# Nanobody swaps against TraR

The target is conjugal transfer protein TraR from Micromonosporaceae.

Target sequence: MLSRQDQLDALRAVLEEQFQRQTEELTELTVYSGDPERNGYDPHEIATRIATTRQTLAETTQALQRMAEGTYGRCEECQADIPVERLEIRPQARYCVACQRVRSA

Starting nanobody, numbered sequentially along the chain: QVQLVESGGGLVQAGGSLRLSCAASGSISSIEIMGWYRQAPGKQRELVAAIGPPGYKSYADSVKGRFTISRDNAKNTVYLQMNSLKPGDTAVYYCNLLASRGGALLAYWGQGTQVTVSS

The predicted pose of the binder on its target:
């Protein structure tokens, strides 16, 4: 049985891999959008993917910063521990399920 | 308009060190990512190291513990300190900068600098 800290440590590796992948994707999309030789691509779709990737990367880096600060895995609204199963699905989560539902309503 | 000027490449024996520099000049409004890529013959270009917001540094597994990326804001310069070099590090190294300008994200690349590690 893994401790909560062991489970959170495993999530750091996940977030680090996500940072690498998202950085590479954003770079490739950005190069692609500026390439005069591109064919058959919808510029609006590419701009949307760039925007989405920039947002996702920001969330990933903010989660990594919370790990460095020692606050990762704590709900920013109610201060309770965020369930590990929620973090396993969405490592960037800032709120527990209950607080997220209130904020999304 | 941003221009990147790379320096510091060369030939070095295995176990040696090199420091790559990339100076950014021109009108820089908002830098989101600074990084180093490399491409060896017959291989795809790969991300070696990056600094992302808010300054988080990331490294490819193959270089962790040996390479260090850093930034000097006063000089608009990014560095890659490469220690304990191996023949497998032989590649052309490219500086890369993603910056916002007028609401758009733009990619800037250096011309590349050759790093050759002899056994």
């Amino acid at each position: 049985m893994l401790s909560r800290q062991d489970q959170l440590d495993a999530l750091r590796a996940v977030l680090e891999e996500q940072f690498q992948r998202q950085t590479e994707e954003l770079t490739e999309l950005t190069v692609y959008s500026g390439d005069p030789e591109r064919n058959g691509y919808d510029p609006h779709e590419i701009a949307t993917r760039i925007a989405t990737t920039r947002q996702t990367l920001a969330e990933t880096t903010q989660a990594l910063q919370r790990m460095a600060e020692g606050t990762y895995g704590r709900c920013e609204e109610c201060q309770a521990d965020i369930p590990v199963e929620r973090l396993e699905i969405r490592p960037q989560a800032r709120y527990c399920v209950a607080c997220q539902r209130v904020r999304s309503a | 308009q941003v221009q990147l000027v790379e320096s510091g490449g060369g030939l070095v024996q295995a176990g040696g060190s090199l420091r790559l520099s990339c100076a950014a000049s021109g009108s820089i409004s908002s830098i989101e990512i600074m990084g180093w890529y490399r491409q060896a013959p017959g291989k795809q270009r790969e991300l070696v190291a990056a600094i992302g917001p808010p300054g988080y540094k990331s490294y490819a597994d193959s270089v962790k513990g040996r390479f260090t990326i850093s930034r000097d804001n006063a000089k608009n310069t990014v560095y890659l300190q490469m220690n304990s070099l191996k023949p497998g590090d032989t590649a052309v190294y490219y500086c890369n900068l993603l910056a916002s300008r007028g609401g758009a994200l733009l990619a800037y690349w250096g011309q590349g600098t050759q790093v050759t590690v002899s056994s």

Every structure and binding outcome here is predicted by computer, and none is measured.

## Round 1

What do P54->A, S58->D and N96->F do to the starting binder?

Prediction: Together they are expected to hurt. Binder S58 lies against target F19 and hydrogen-bonds to Q20, while binder P54 and N96 only graze the target. The variant cannot be placed reliably, and no single swap can be blamed.

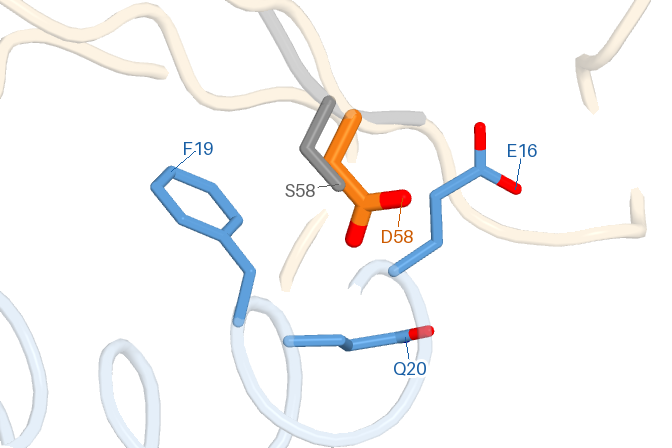
S58->D beside target E16, F19 and Q20, with the old side chain gray, the new one orange and target residues blue. These views use one predicted model apiece and draw its polar contacts as dashes; the text follows the consensus of the predictions, so the two can differ.

## Round 2

How does L105->S in CDR3 fare?

Prediction: The variant is predicted to bind more weakly than the start. Binder L105 rests on target L26 and R54. Serine probably offers too little nonpolar surface to replace it, though the variant's placement is uncertain.

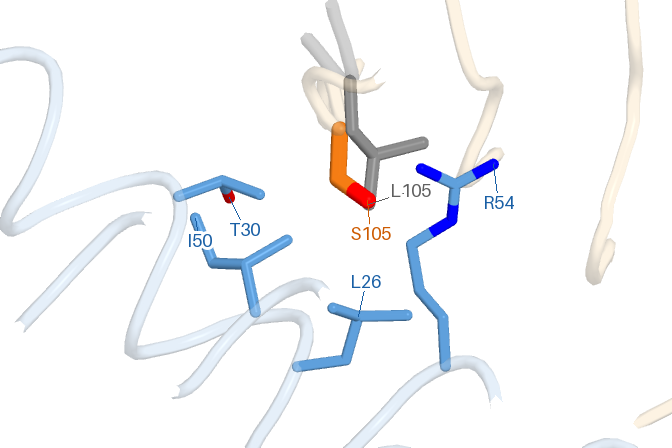
L105->S with target L26, T30, I50 and R54.

## Round 3

What about L98->S, also in CDR3?

Prediction: This swap is predicted to be harmful. Binder L98 nestles against L26, T27 and T30 on a target helix. The shorter, polar serine keeps no consistent contact, suggesting that this patch needs leucine's reach.

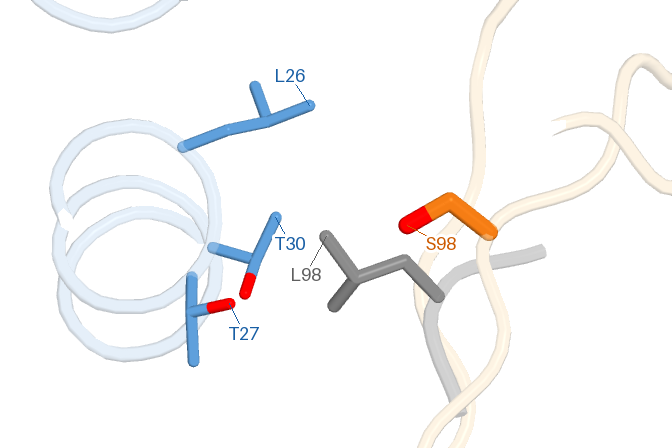
L98->S with target L26, T27 and T30.

## Round 4

What does L98->P do at the same position?

Prediction: It is expected to hurt badly. No dependable binding arrangement emerges. Proline may both give up leucine's contacts with target L26, T27 and T30 and distort the base of CDR3.

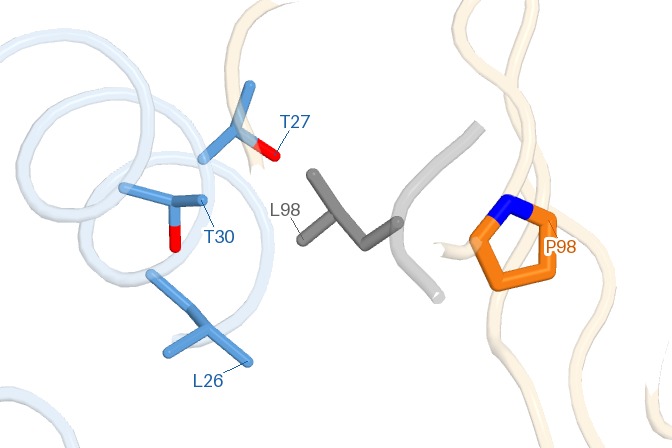
L98->P overlaid on the earlier pose, with target L26, T27 and T30.

## Round 5

What happens when G52->L, L98->N and A107->F are combined?

Prediction: The variant is predicted to bind far more weakly, so the start remains the running best. Binder G52 skims target F19, and binder A107 sits against target T30. Enlarging both could crowd the interface while asparagine removes the nonpolar side chain at 98, but the uncertain model cannot separate these effects.

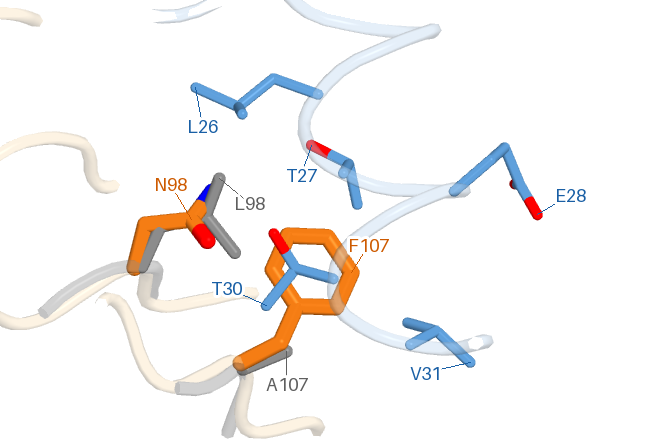
A107->F and L98->N overlaid on the earlier pose, with target L26, T27, E28, T30 and V31.

## Round 6

How does Y59->H in CDR2 affect binding?

Prediction: It is expected to help, and H59 enters the running best. Both rings only brush target Q20. Elsewhere, binder L47 gains a backbone hydrogen bond to target E24, and binder Y56 settles against target T61, so the benefit may be indirect.

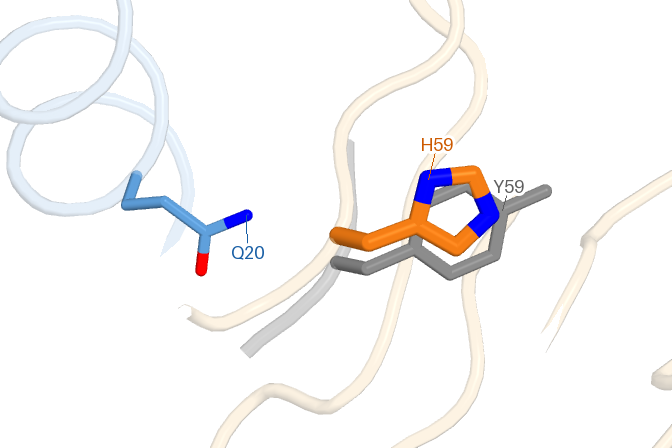
Y59->H with target Q20.

## Round 7

What follows from P53->F in CDR2?

Prediction: Little change is expected, and P53 stays. Either residue makes only glancing contact with target T61. The contacts gained in round 6 disappear, as does binder L47's packing against target Q20, without an evident cost.

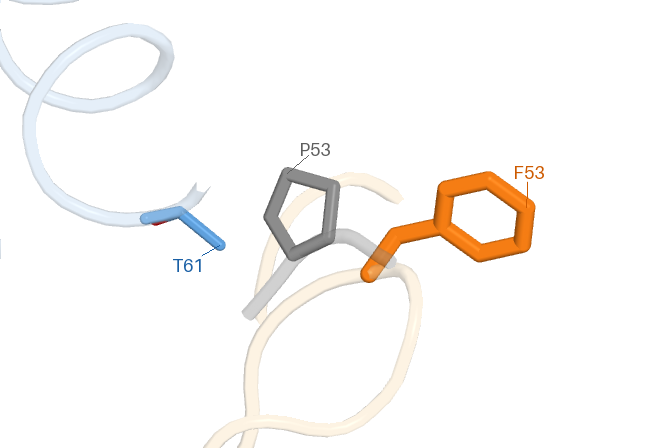
P53->F with target T61.

## Round 8

What is the effect of K57->R in CDR2?

Prediction: It is predicted to be harmless, but is not kept. Neither side chain consistently reaches the target, and the positive charge is preserved, which probably explains the similar result.

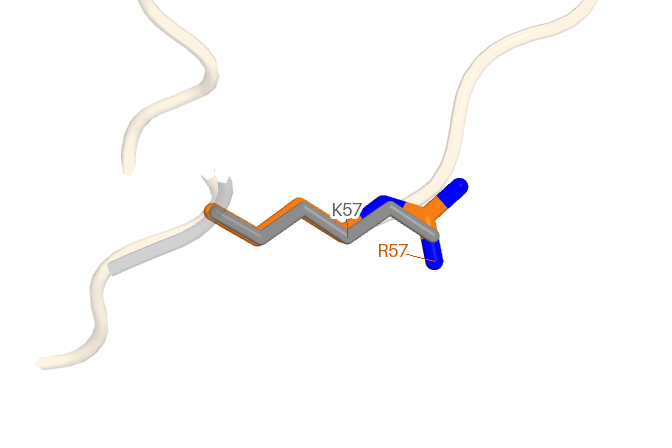
K57->R, with no target residue close enough to draw.

## Round 9

How does I33->E in CDR1 fare?

Prediction: This swap is predicted to be very harmful. Binder I33 presses against target T23 and L57, whereas the variant finds no reliable fit. Burying a negative charge beside the target's leucine is a likely penalty.

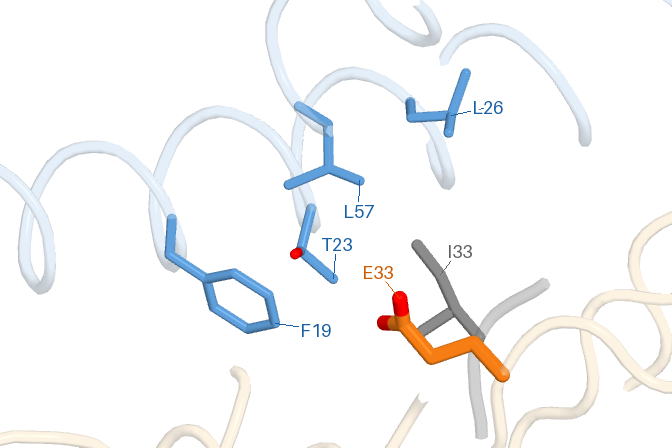
I33->E overlaid on the earlier pose, with target F19, T23, L26 and L57.

## Round 10

What does S100->D in CDR3 do?

Prediction: Binding is expected to stay about the same, so S100 remains. A faint contact with target R54 becomes a salt bridge. The cost of stripping water from the charges may cancel their attraction.

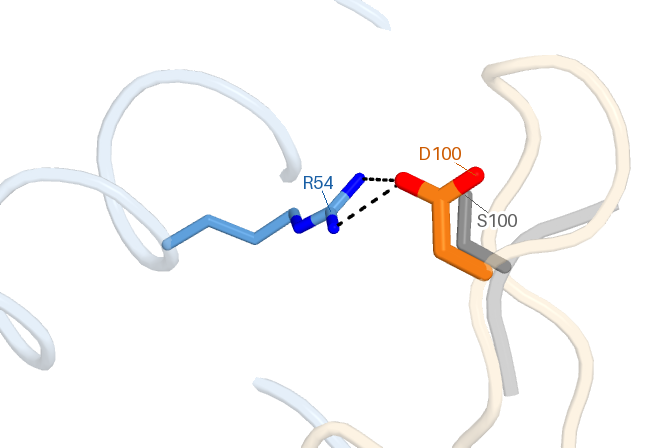
S100->D with target R54.

## Round 11

What about L98->T in CDR3?

Prediction: It is expected to hurt. Threonine loses target L26 and only skims T27 and T30, while binder A107 loses its packing against T30. Binder H59 gains a backbone hydrogen bond to target Q20, apparently too little to offset the shorter, more polar side chain.

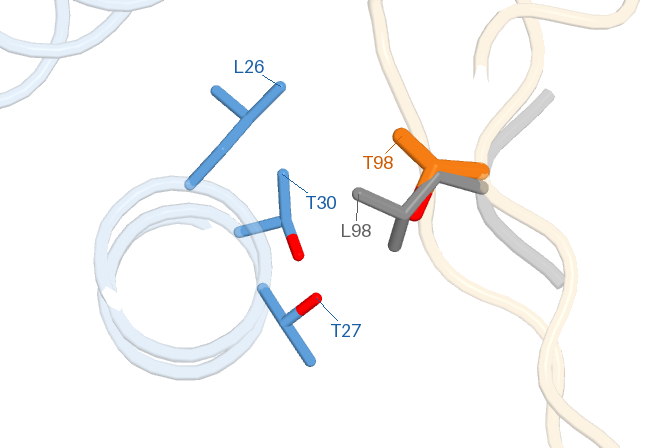
L98->T with target L26, T27 and T30.

## Round 12

How does P53->Y compare with the running best?

Prediction: It is predicted to make little difference and is not adopted. Like phenylalanine, tyrosine scarcely meets target T61, so a larger ring seems to add nothing. Binder L47 loses contacts with target T23 and E24, and binder K64 loses its salt bridge to target E16, with no clear penalty.

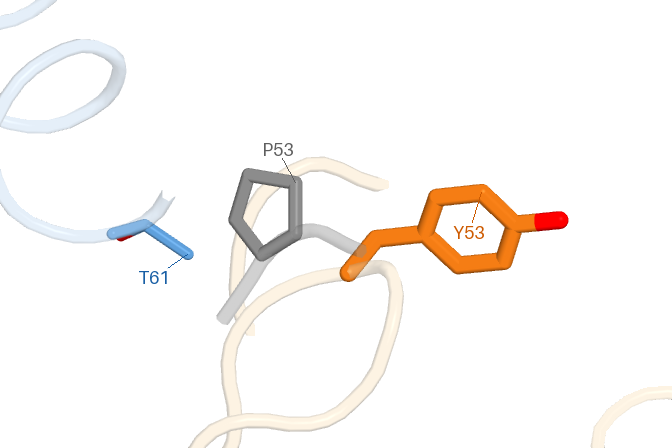
P53->Y with target T61.

## Round 13

What happens with Y56->I in CDR2?

Prediction: The variant is predicted to bind more tightly and becomes the running best. Isoleucine keeps tyrosine's contacts with target F19, T61 and L64, although target E16 loses both its hydrogen bond to the tyrosine and its salt bridge to binder K64.

Binder I33 now meets target F19, and target Q20 gains packing from binder S58 and a backbone hydrogen bond from binder L47. The smaller hydrophobic side chain may let the surfaces settle closer.

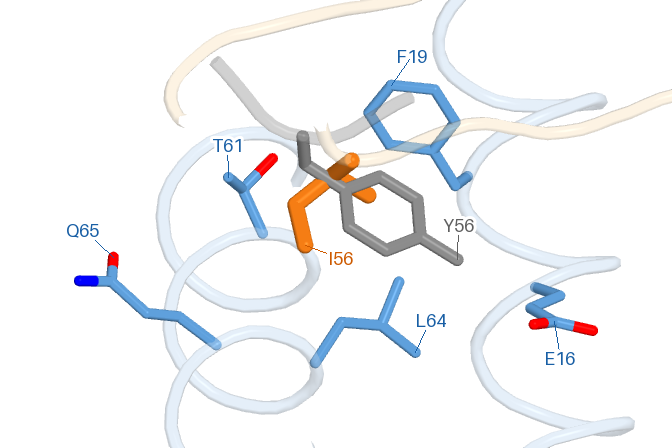
Y56->I with target E16, F19, T61, L64 and Q65.

## Round 14

What do I56->N, N96->L and G103->Q do together?

Prediction: The combination is predicted to be harmful. Binder N56 hydrogen-bonds to the backbone of target T61 but lets go of F19, and binder L47 loses its bond to target Q20. Binder L96 gains packing against target T27, while position 103 still only grazes target R54. Polarity beside F19 may be the cost, but no swap is tested alone.

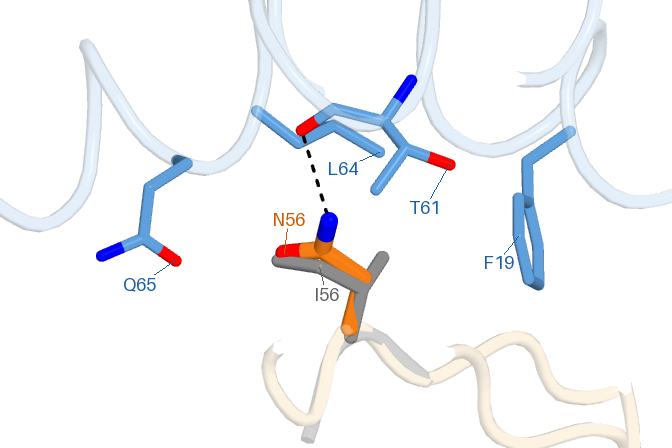
I56->N with target F19, T61, L64 and Q65.

## Round 15

How does K57->T affect binding?

Prediction: No real change is expected, and K57 stays. Both residues lie at the fringe of target E16 and F19, suggesting that neither charge nor length matters much here.

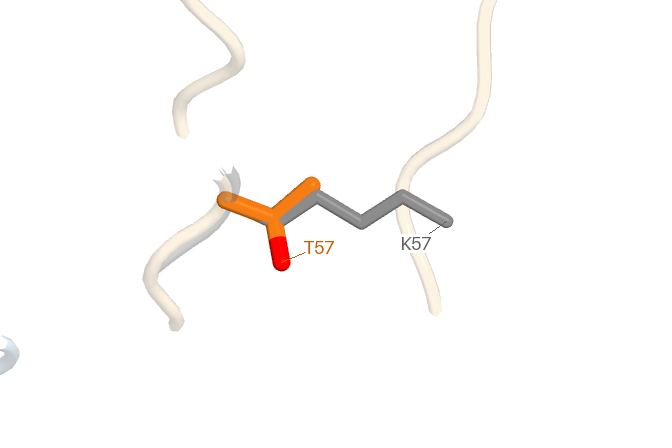
K57->T, with no target residue near enough to show.

## Round 16

What is the effect of L106->P in CDR3?

Prediction: The variant is predicted to bind much more weakly. Only a marginal contact with target T30 is lost, which hardly explains the drop. Proline may disturb the backbone that positions binder L105 and A107.

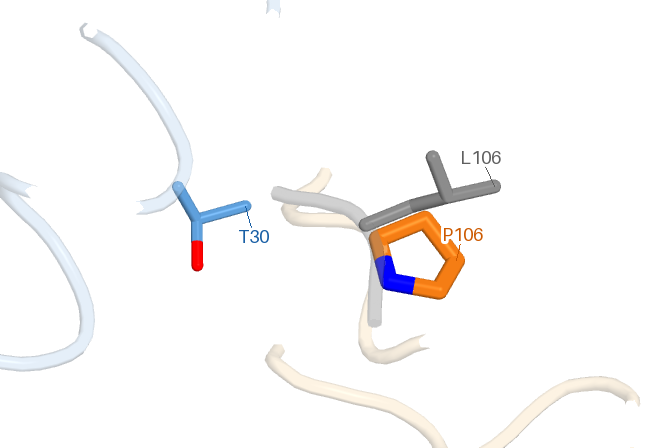
L106->P with target T30.

## Round 17

How do L98->I, S100->D and L105->Y fare together?

Prediction: They are expected to hurt greatly. Binder I98 retains target L26 and T27, but D100 loses serine's hydrogen bond to target R54 and forms no salt bridge this time. Binder Y105 hydrogen-bonds to R54 yet leaves L26. Binder L47's bond to target Q20 and binder A107's packing against target T30 also go. CDR3 may fit less well overall, though the responsible swap is unknown.

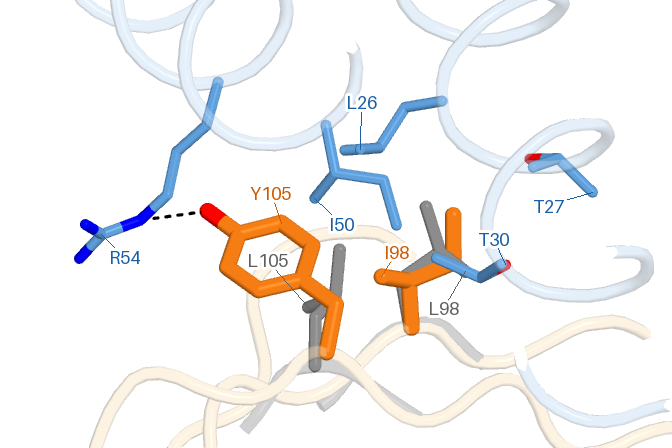
L105->Y and L98->I with target L26, T27, T30, I50 and R54.

## Round 18

What happens when I33->Y, G52->A and P54->N are combined?

Prediction: The set is predicted to be helpful, and all three are kept. Binder Y33 preserves contact with target F19 and L57, A52 rests against F19 where glycine hardly reached, and N54 replaces packing against target Q65 with a hydrogen bond.

Binder A50 also gains target T23, while binder I56 loses F19 and binder S100 loses its bond to target R54. A better fit around F19 is plausible, but credit belongs to the set.

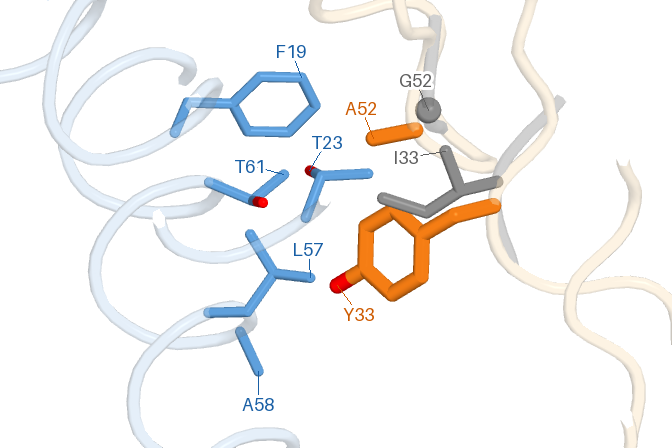
I33->Y and G52->A with target F19, T23, L57, A58 and T61.

## What does TraR want from a binder?

The overall best design carries I33->Y, G52->A, P54->N, Y56->I and Y59->H. It is predicted to bind far more tightly than the start, with a confidently modelled interface.

Final sequence: QVQLVESGGGLVQAGGSLRLSCAASGSISSIEYMGWYRQAPGKQRELVAAIAPNGIKSHADSVKGRFTISRDNAKNTVYLQMNSLKPGDTAVYYCNLLASRGGALLAYWGQGTQVTVSS

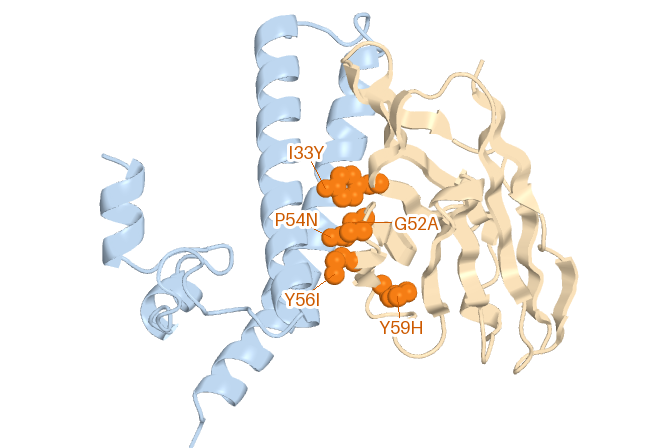
The final complex, with the target pale blue, the binder pale orange and side chains that differ from the start as orange spheres.

The predictions favor nonpolar coverage of the target's helices. In CDR3, binder L98 covers target L26 and T27, L105 covers L26 and R54, and A107 meets T30. Leucine at 98 outperforms every single replacement tried. Around target F19, L57, T61 and L64, the favored binder has a large uncharged residue at 33, a small alanine at 52 and a compact hydrophobic isoleucine at 56. Histidine is favored at 59, perhaps indirectly.

Polar links join binder E32 to target R54, Y37 to T27, N54 to Q65 and S58 to Q20, while binder framework residues L47 and W109 add packing. None of these is tested alone.

The predictions disfavor short polar residues at binder positions 98 and 105, glutamate at 33, and proline at 98 or 106. They show no gain from aromatic rings at 53, the swaps at 57 or an added salt bridge at 100.